# Antibody recognition of the La domain of LHP1

The target was the HTH La-type RNA-binding domain of LHP1 from Cryptococcus neoformans var. grubii, and the binder was an antibody Fv, numbered here sequentially along each chain.

Target: VPNLDPLRFYVLGQVEYYFSMQNLAMDFFLRQQMDSEGWIDIAMIASFNRIKSLTPETSIVRECMILSNYLEVREDKVRLSGAESHRWVLP

Starting design: VH: QITLKESGPTLVKPTQTLTLTCTFSGFSLSTPQVEVSWIRQPPGKALEWLASILGPDLKINNPSLKSRLTVTKDTSKNQVVLTMTNMDPVDTATYYCARTNNLGRDNPGIDIWGQGTLVTVSS VL: DIQMTQSPSSLSTSVGDRVTITCRASQDISKYLAWYQQKPGKAPKLLIYAASSLQSGVASRFSGSGSGTDFTFTISSLQPEDVATYFCQQYDSLLWTFGQGTKLEIK

Computed backbone of the complex, before any changes:
Amino acid sequence: VPNLDPLRFYVLGQVEYYFSMQNLAMDFFLRQQMDSEGWIDIAMIASFNRIKSLTPETSIVRECMILSNYLEVREDKVRLSGAESHRWVLP
Amino acid sequence: QITLKESGPTLVKPTQTLTLTCTFSGFSLSTPQVEVSWIRQPPGKALEWLASILGPDLKINNPSLKSRLTVTKDTSKNQVVLTMTNMDPVDTATYYCARTNNLGRDNPGIDIWGQGTLVTVSS
Amino acid sequence: DIQMTQSPSSLSTSVGDRVTITCRASQDISKYLAWYQQKPGKAPKLLIYAASSLQSGVASRFSGSGSGTDFTFTISSLQPEDVATYFCQQYDSLLWTFGQGTKLEIK
């Protein structure tokens, strides 16, 4: 995404990391936050120390998530887009 | 094993610009979401954080020193460079570069420190 | 900025004794506090992060507790190799601040 300021660029990368295969394979806590369709509250992600230390504004986090090719945002929730949306949901 | 090494002059004169280089071994600075920081410790005194560079280009400087500090990252050389202008004898300190593992939700503190380099500012 | 106040500034005690060092933050930092050991002429070494989590490879005699503004670092049984300066660091903010340190000596 052209012209994204350094803060938003870093937030986007951090959020995409949380939803990466490398992280989700080991991040049982994050997977526990998913509903049966893979949705997580954006406010939950925004409350992580790494994200909160960068910005107090959940709206900035939401804006970054919308820019991702890997994430789908609906209202105040986020999930992996497409075929991967249900892959990490716990039984 | 991951190591960090600070290099640069050990003696500078007042008003001169200090340039210090941190070289990483055993770890690539092109790794996403890495955080590298510069921290100094005057002899017998507390550590003072100077600046950090997060990911490719998010730079955060200590507000008390903001106009004096420049941090840059050269992933091709696996180096981070600190430039500090208008040096004064009160800036005499051991300067450390350090890495924080930032891949989790909760940061685990500063897990890797360089050996440090003493910079003396004197006429 | 967030000020970190350590107590005591120095401590002299015997091998085998229990050592307690406290750190107080000027505002709520949740659990985002680390403890470091620094031996003379050496770089700091991370011992405890997230107030109470023991860093990999660190001896189990070291522990930490607390949240909010009041934090405690403990060495359950002091060993000769533990002679060092210990200090806390908050990282709730990206503008990191450190305690002034506690110099630990053996009688």

The antibody sat on a largely helical surface. Heavy-chain Gln33 and CDR-H2 covered the target helix running through Pro6, Phe9, Tyr10 and Gln14. Heavy-chain Glu35 formed a salt bridge with target Arg50, and heavy-chain Arg105 formed another with target Asp27. Light-chain Tyr32 rested on target Asn49, and light-chain Leu94 on target Ser53 and Leu54.

All structures and binding effects described here came from computation rather than experiment.

## Heavy-chain G104L, light-chain D92Y

Heavy-chain Gly104 grazed target Gln14, Tyr17, Tyr18 and Arg50, while light-chain Asp92 brushed target Asn49 and Ser53. Replacing both left predicted affinity about level, and the start remained the running best. The larger side chains also made only glancing contact, which probably explains their small effect.

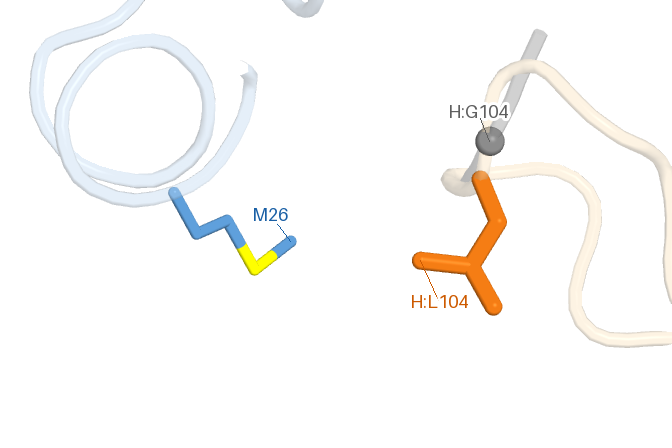
Heavy-chain G104L is shown with the old residue in gray, the new side chain in orange and target Met26 in blue. Dashes in these pictures mark polar contacts in a single prediction; the description keeps to bonds found in a majority of the models.

## Heavy-chain G55I and G104L

This candidate repeated G104L and replaced heavy-chain Gly55, which lay at the edge of target Tyr10. Predicted affinity fell sharply. Neither new side chain gained a firm contact, and heavy-chain Gln33 lost its hydrogen bond to target Gln14. Branched isoleucine may have strained a CDR-H2 turn suited to glycine, although G55I was not tested alone.

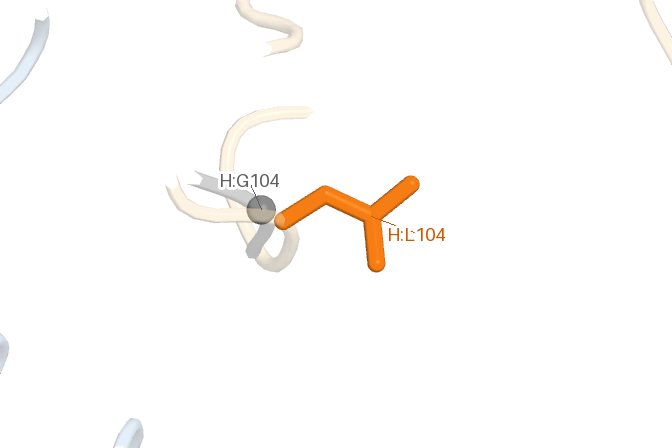
Heavy-chain G104L appears with no target residue near enough to draw.

## Heavy-chain Q33Y, R105H and N107E

Heavy-chain Gln33 hydrogen-bonded to target Tyr10 and Gln14. Besides its salt bridge, heavy-chain Arg105 lay against target Tyr18, Phe29 and Phe48, while heavy-chain Asn107 skimmed target Arg50. The candidate came out behind in the prediction.

The new tyrosine reached target Tyr17, the histidine hydrogen-bonded to target Asp27, and the glutamate paired with target Arg50. These gains apparently did not repay the lost bonds and the withdrawal of heavy-chain Leu58 from target Pro6 and Leu7.

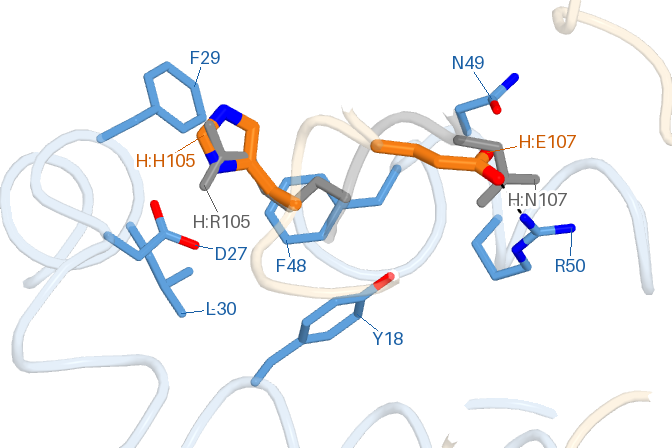
Heavy-chain R105H and N107E are shown with target residues including Asp27, Phe29, Phe48 and Arg50.

## Heavy-chain D57L and R105V

Heavy-chain Asp57, in marginal contact with target Pro6, was replaced together with the salt-bridging Arg105. Predicted affinity decreased. The leucine met target Phe9 and the valine retained target Phe29 and Phe48, but the links to target Asp27 and Tyr18 disappeared. Added hydrophobic contact seems to have been insufficient compensation.

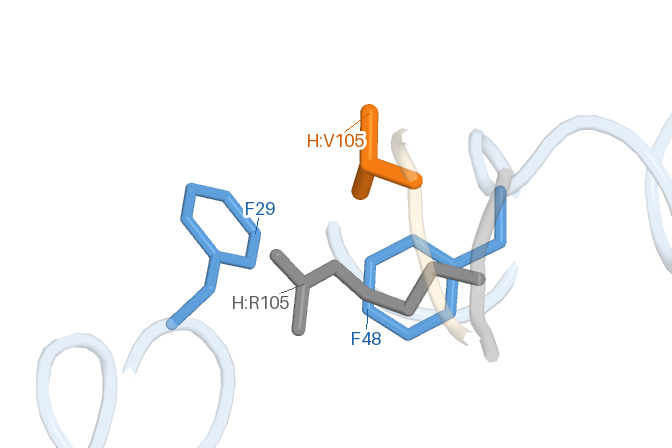
Heavy-chain R105V is shown beside target Phe29 and Phe48, with the old binder laid onto the new pose.

## Heavy-chain N102E and G104R

Heavy-chain Asn102 rested against target Arg50, near the loosely engaged heavy-chain Gly104. Charged replacements at both made little difference to predicted affinity. The glutamate hydrogen-bonded to target Tyr17, while the arginine stayed peripheral. Heavy-chain Gln33 lost its bond to target Gln14, perhaps cancelling the gain.

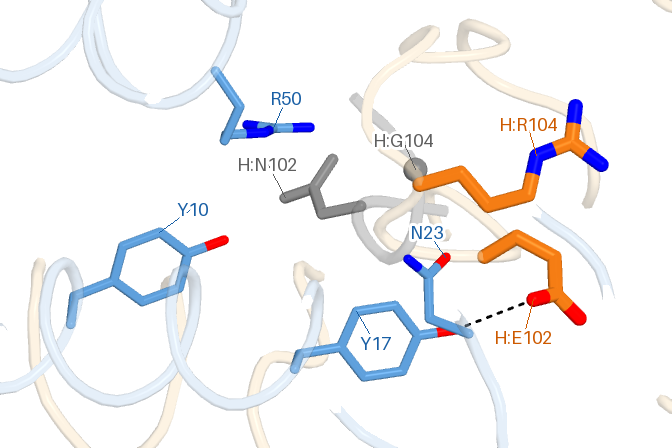
Heavy-chain G104R and N102E appear with target Tyr10, Tyr17, Asn23 and Arg50.

## Heavy-chain E35W, L103Y and R105H

Heavy-chain Glu35 and Arg105 supplied the salt bridges, and heavy-chain Leu103 touched target Tyr17. Their replacement was predicted to weaken binding. The tryptophan lay against target Tyr10 and Arg50, the tyrosine against target Tyr17 and Met26, and the histidine bonded to target Asp27. Aromatic surface was probably a poor exchange for the charge pairs.

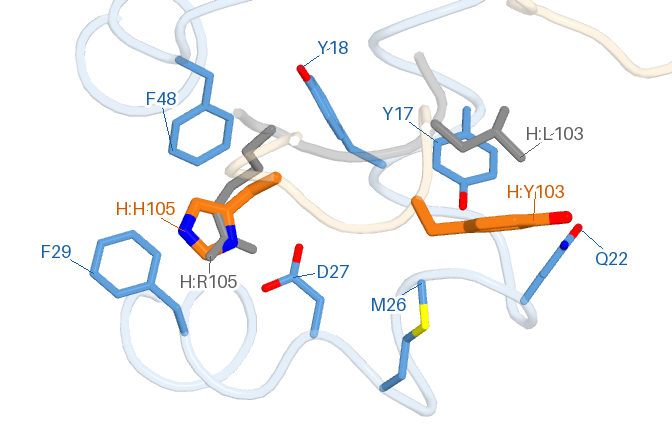
Heavy-chain R105H and L103Y are shown with target residues including Tyr17, Met26, Asp27 and Phe48.

## Heavy-chain R105G, light-chain D92K

This candidate removed the heavy-chain arginine paired with target Asp27 and reversed the charge of light-chain Asp92, beside target Asn49. Predicted affinity was essentially unchanged. The glycine scarcely reached the target, but the lysine lay against target Asn49 and bonded to it through its own backbone. Heavy-chain Glu35 and Asn102 also gained hydrogen bonds, so these additions may together have offset the missing arginine.

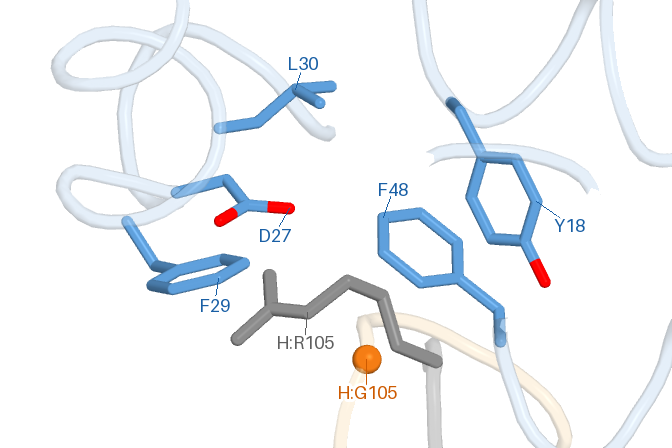
Heavy-chain R105G appears with target Tyr18, Asp27, Phe29, Leu30 and Phe48.

## Heavy-chain N102Q and G104W, light-chain Y32N

Heavy-chain Asn102 contacted target Arg50, heavy-chain Gly104 touched little, and light-chain Tyr32 covered target Asn49. The candidate drew roughly level with the running best in the prediction. The tryptophan backbone bonded to target Tyr18 and the new asparagine to target Asn49, while the glutamine only grazed target Arg50. Hydrogen bonding may simply have substituted for packing.

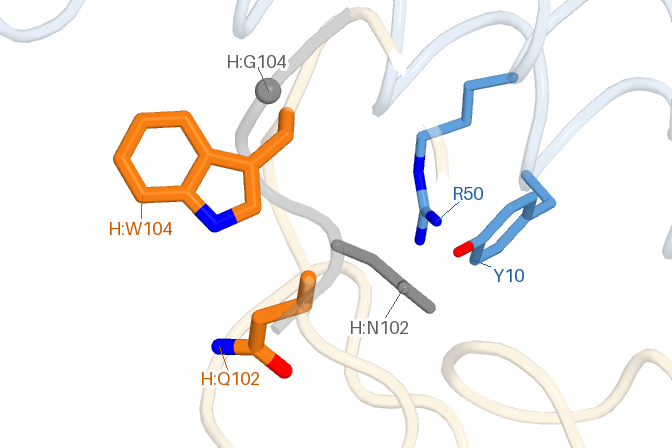
Heavy-chain G104W and N102Q are shown with target Tyr10 and Arg50.

## Heavy-chain N102E and G104L

Heavy-chain Asn102, against target Arg50, was again replaced alongside heavy-chain Gly104. Predicted affinity hardly moved. The leucine now settled against target Gln14 and Tyr17, but heavy-chain Leu103 lost its hold on that tyrosine, suggesting that contact had merely passed between neighbours.

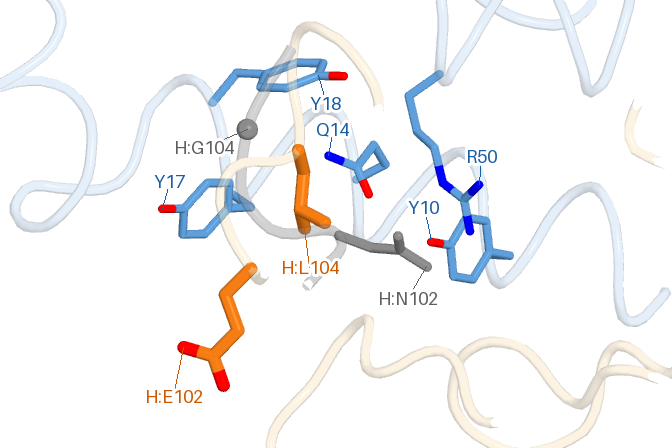
Heavy-chain G104L and N102E appear with target Tyr10, Gln14, Tyr17, Tyr18 and Arg50.

## Heavy-chain N101K and N102E, light-chain D92Y

Heavy-chain Asn101 had no stable target contact, heavy-chain Asn102 touched target Arg50, and light-chain Asp92 brushed target Asn49 and Ser53. Predicted affinity rose, and all three replacements entered the running best.

The tyrosine lay against target Asn49 and bonded to it through its own backbone, while the lysine stayed clear and the glutamate grazed target Tyr17. Because D92Y and N102E had each appeared in neutral candidates, the benefit probably depended on the combination or on an indirect effect of N101K.

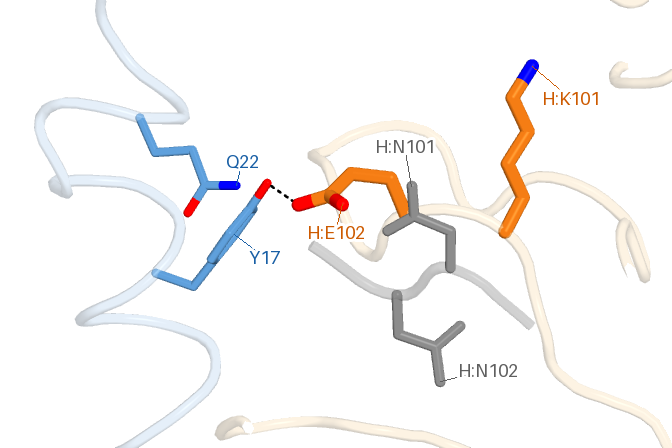
Heavy-chain N102E and N101K are shown with target Tyr17 and Gln22, with the old binder superimposed on the new pose.

## Heavy-chain D57F and N107L

Heavy-chain Asp57 and Asn107 lightly touched target Pro6 and Arg50, respectively. With hydrophobic replacements, predicted affinity was far lower. The phenylalanine covered target Pro6 and Phe9 and the leucine met target Arg50, so the contacts did not explain the loss. The polar originals may have supported loop shape or solvation.

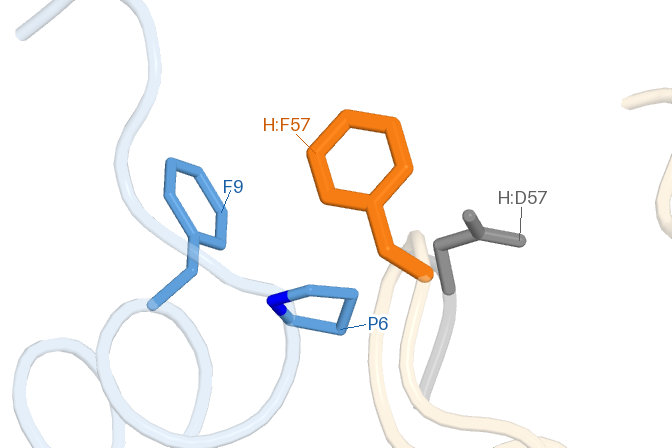
Heavy-chain D57F appears beside target Pro6 and Phe9.

## Heavy-chain G109A, light-chain K31N

Neither heavy-chain Gly109 nor light-chain Lys31 consistently touched the target. Predicted affinity increased, and both replacements were carried forward. The new residues also stayed clear, but backbone hydrogen bonds appeared from heavy-chain Gly104 to target Tyr18 and from heavy-chain Arg105 to target Asn49. Alanine may have steadied CDR-H3, though its effect could not be separated from that of K31N.

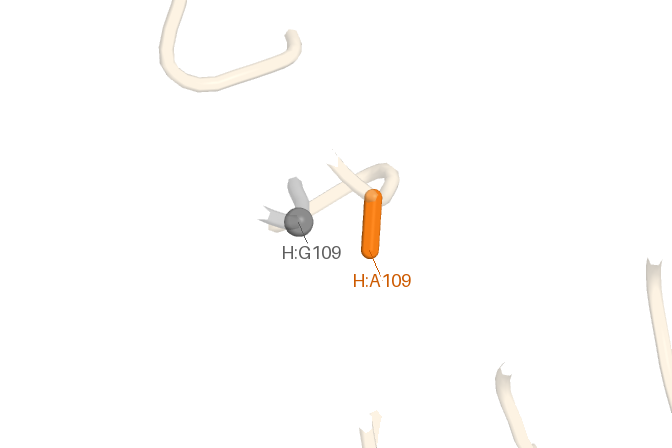
Heavy-chain G109A is shown with no target residue within drawing range.

## Heavy-chain Q33F, G104H and N107H

In the running best, heavy-chain Gln33 hydrogen-bonded to target Tyr10 and Gln14, heavy-chain Gly104 to target Gln14 and Tyr18, and heavy-chain Asn107 to target Asn49, Arg50 and Ser53. The candidate came out slightly behind in the prediction. The phenylalanine found target Tyr17, but neither histidine held a contact. New hydrogen bonds from heavy-chain Glu35 and Glu102 may have softened the loss.

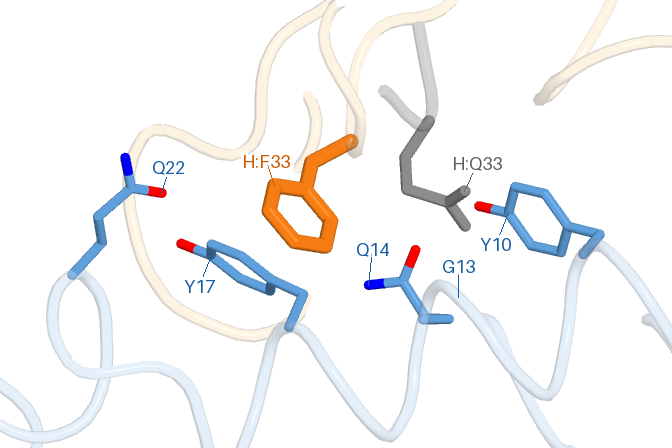
Heavy-chain Q33F appears with target Tyr10, Gly13, Gln14, Tyr17 and Gln22.

## Heavy-chain N107A, light-chain Y92S

Heavy-chain Asn107 and the backbone of light-chain Tyr92 both bonded to target Asn49 and Ser53. Shortening both side chains was predicted to weaken binding greatly. Alanine and serine kept only faint contact, and a new salt bridge between heavy-chain Glu102 and target Arg50 did not compensate. Loosening this polar patch from both chains at once was the likely cause.

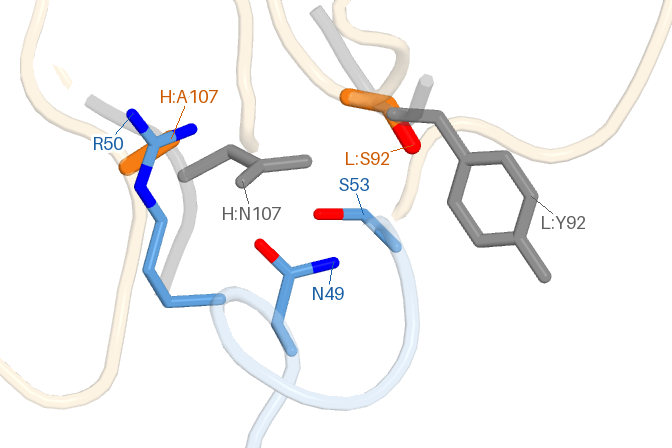
Heavy-chain N107A and light-chain Y92S are shown with target Asn49, Arg50 and Ser53.

## Heavy-chain T100V, light-chain Q55F

Heavy-chain Thr100 and light-chain Gln55 made no lasting contact with the target. Predicted affinity was slightly higher after their replacement, and both changes were kept. Neither new residue engaged the target. Heavy-chain Glu102 gained a bond to target Gln14, however, and heavy-chain Arg105 shifted from target Phe29 toward Tyr18 and Asp27, suggesting a small adjustment of the loop.

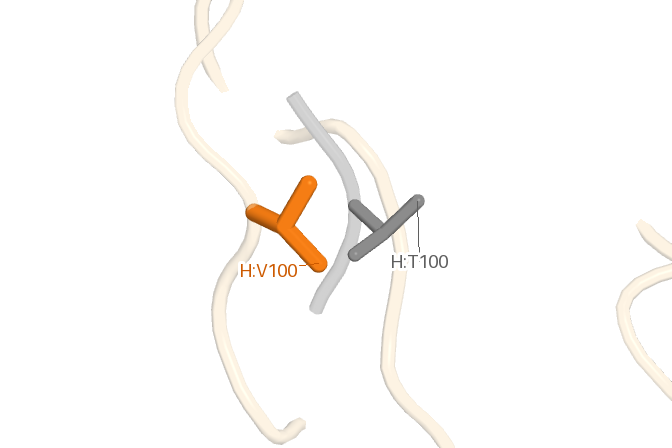
Heavy-chain T100V appears with no target residue close enough to include.

## The final design

The last candidate was the best overall. It carried heavy-chain T100V, N101K, N102E and G109A with light-chain K31N, Q55F and D92Y. Its predicted affinity was far higher than that of the start, and its interface was modelled with confidence.

Final design: VH: QITLKESGPTLVKPTQTLTLTCTFSGFSLSTPQVEVSWIRQPPGKALEWLASILGPDLKINNPSLKSRLTVTKDTSKNQVVLTMTNMDPVDTATYYCARVKELGRDNPAIDIWGQGTLVTVSS VL: DIQMTQSPSSLSTSVGDRVTITCRASQDISNYLAWYQQKPGKAPKLLIYAASSLFSGVASRFSGSGSGTDFTFTISSLQPEDVATYFCQQYYSLLWTFGQGTKLEIK

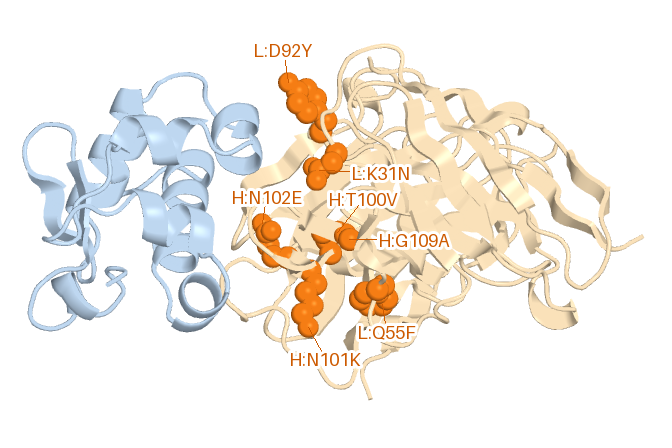
The final complex shows the target in pale blue, the binder in pale orange and the side chains that differ from the start as orange spheres.

## What the target wants from a binder

Along the target helix from Pro6 to Gln14, the predictions favored nonpolar heavy-chain Leu54, Pro56 and Leu58, with a hydrogen-bonding glutamine at heavy-chain position 33. They also favored complementary charges, with heavy-chain Glu35 facing target Arg50 and heavy-chain Arg105 facing target Asp27. That arginine was lost without predicted cost only when glycine replaced it alongside light-chain D92K.

From target Asn49 to Leu54, the preferred arrangement combined light-chain Tyr32, Tyr92 and Leu94 with hydrogen bonds from heavy-chain Asp106 and packing from heavy-chain Pro108. Every candidate that replaced heavy-chain Asn107 fell behind in the prediction, although each carried other changes and this residue was not among the final contacts.

The predictions argued against trading polar partners for hydrophobic bulk and, tentatively, against enlarging heavy-chain Gly55. Larger residues at heavy-chain position 104 brought no evident benefit. The favored combinations kept the polar anchors and included changes just outside the contact surface, especially at the ends of CDR-H3.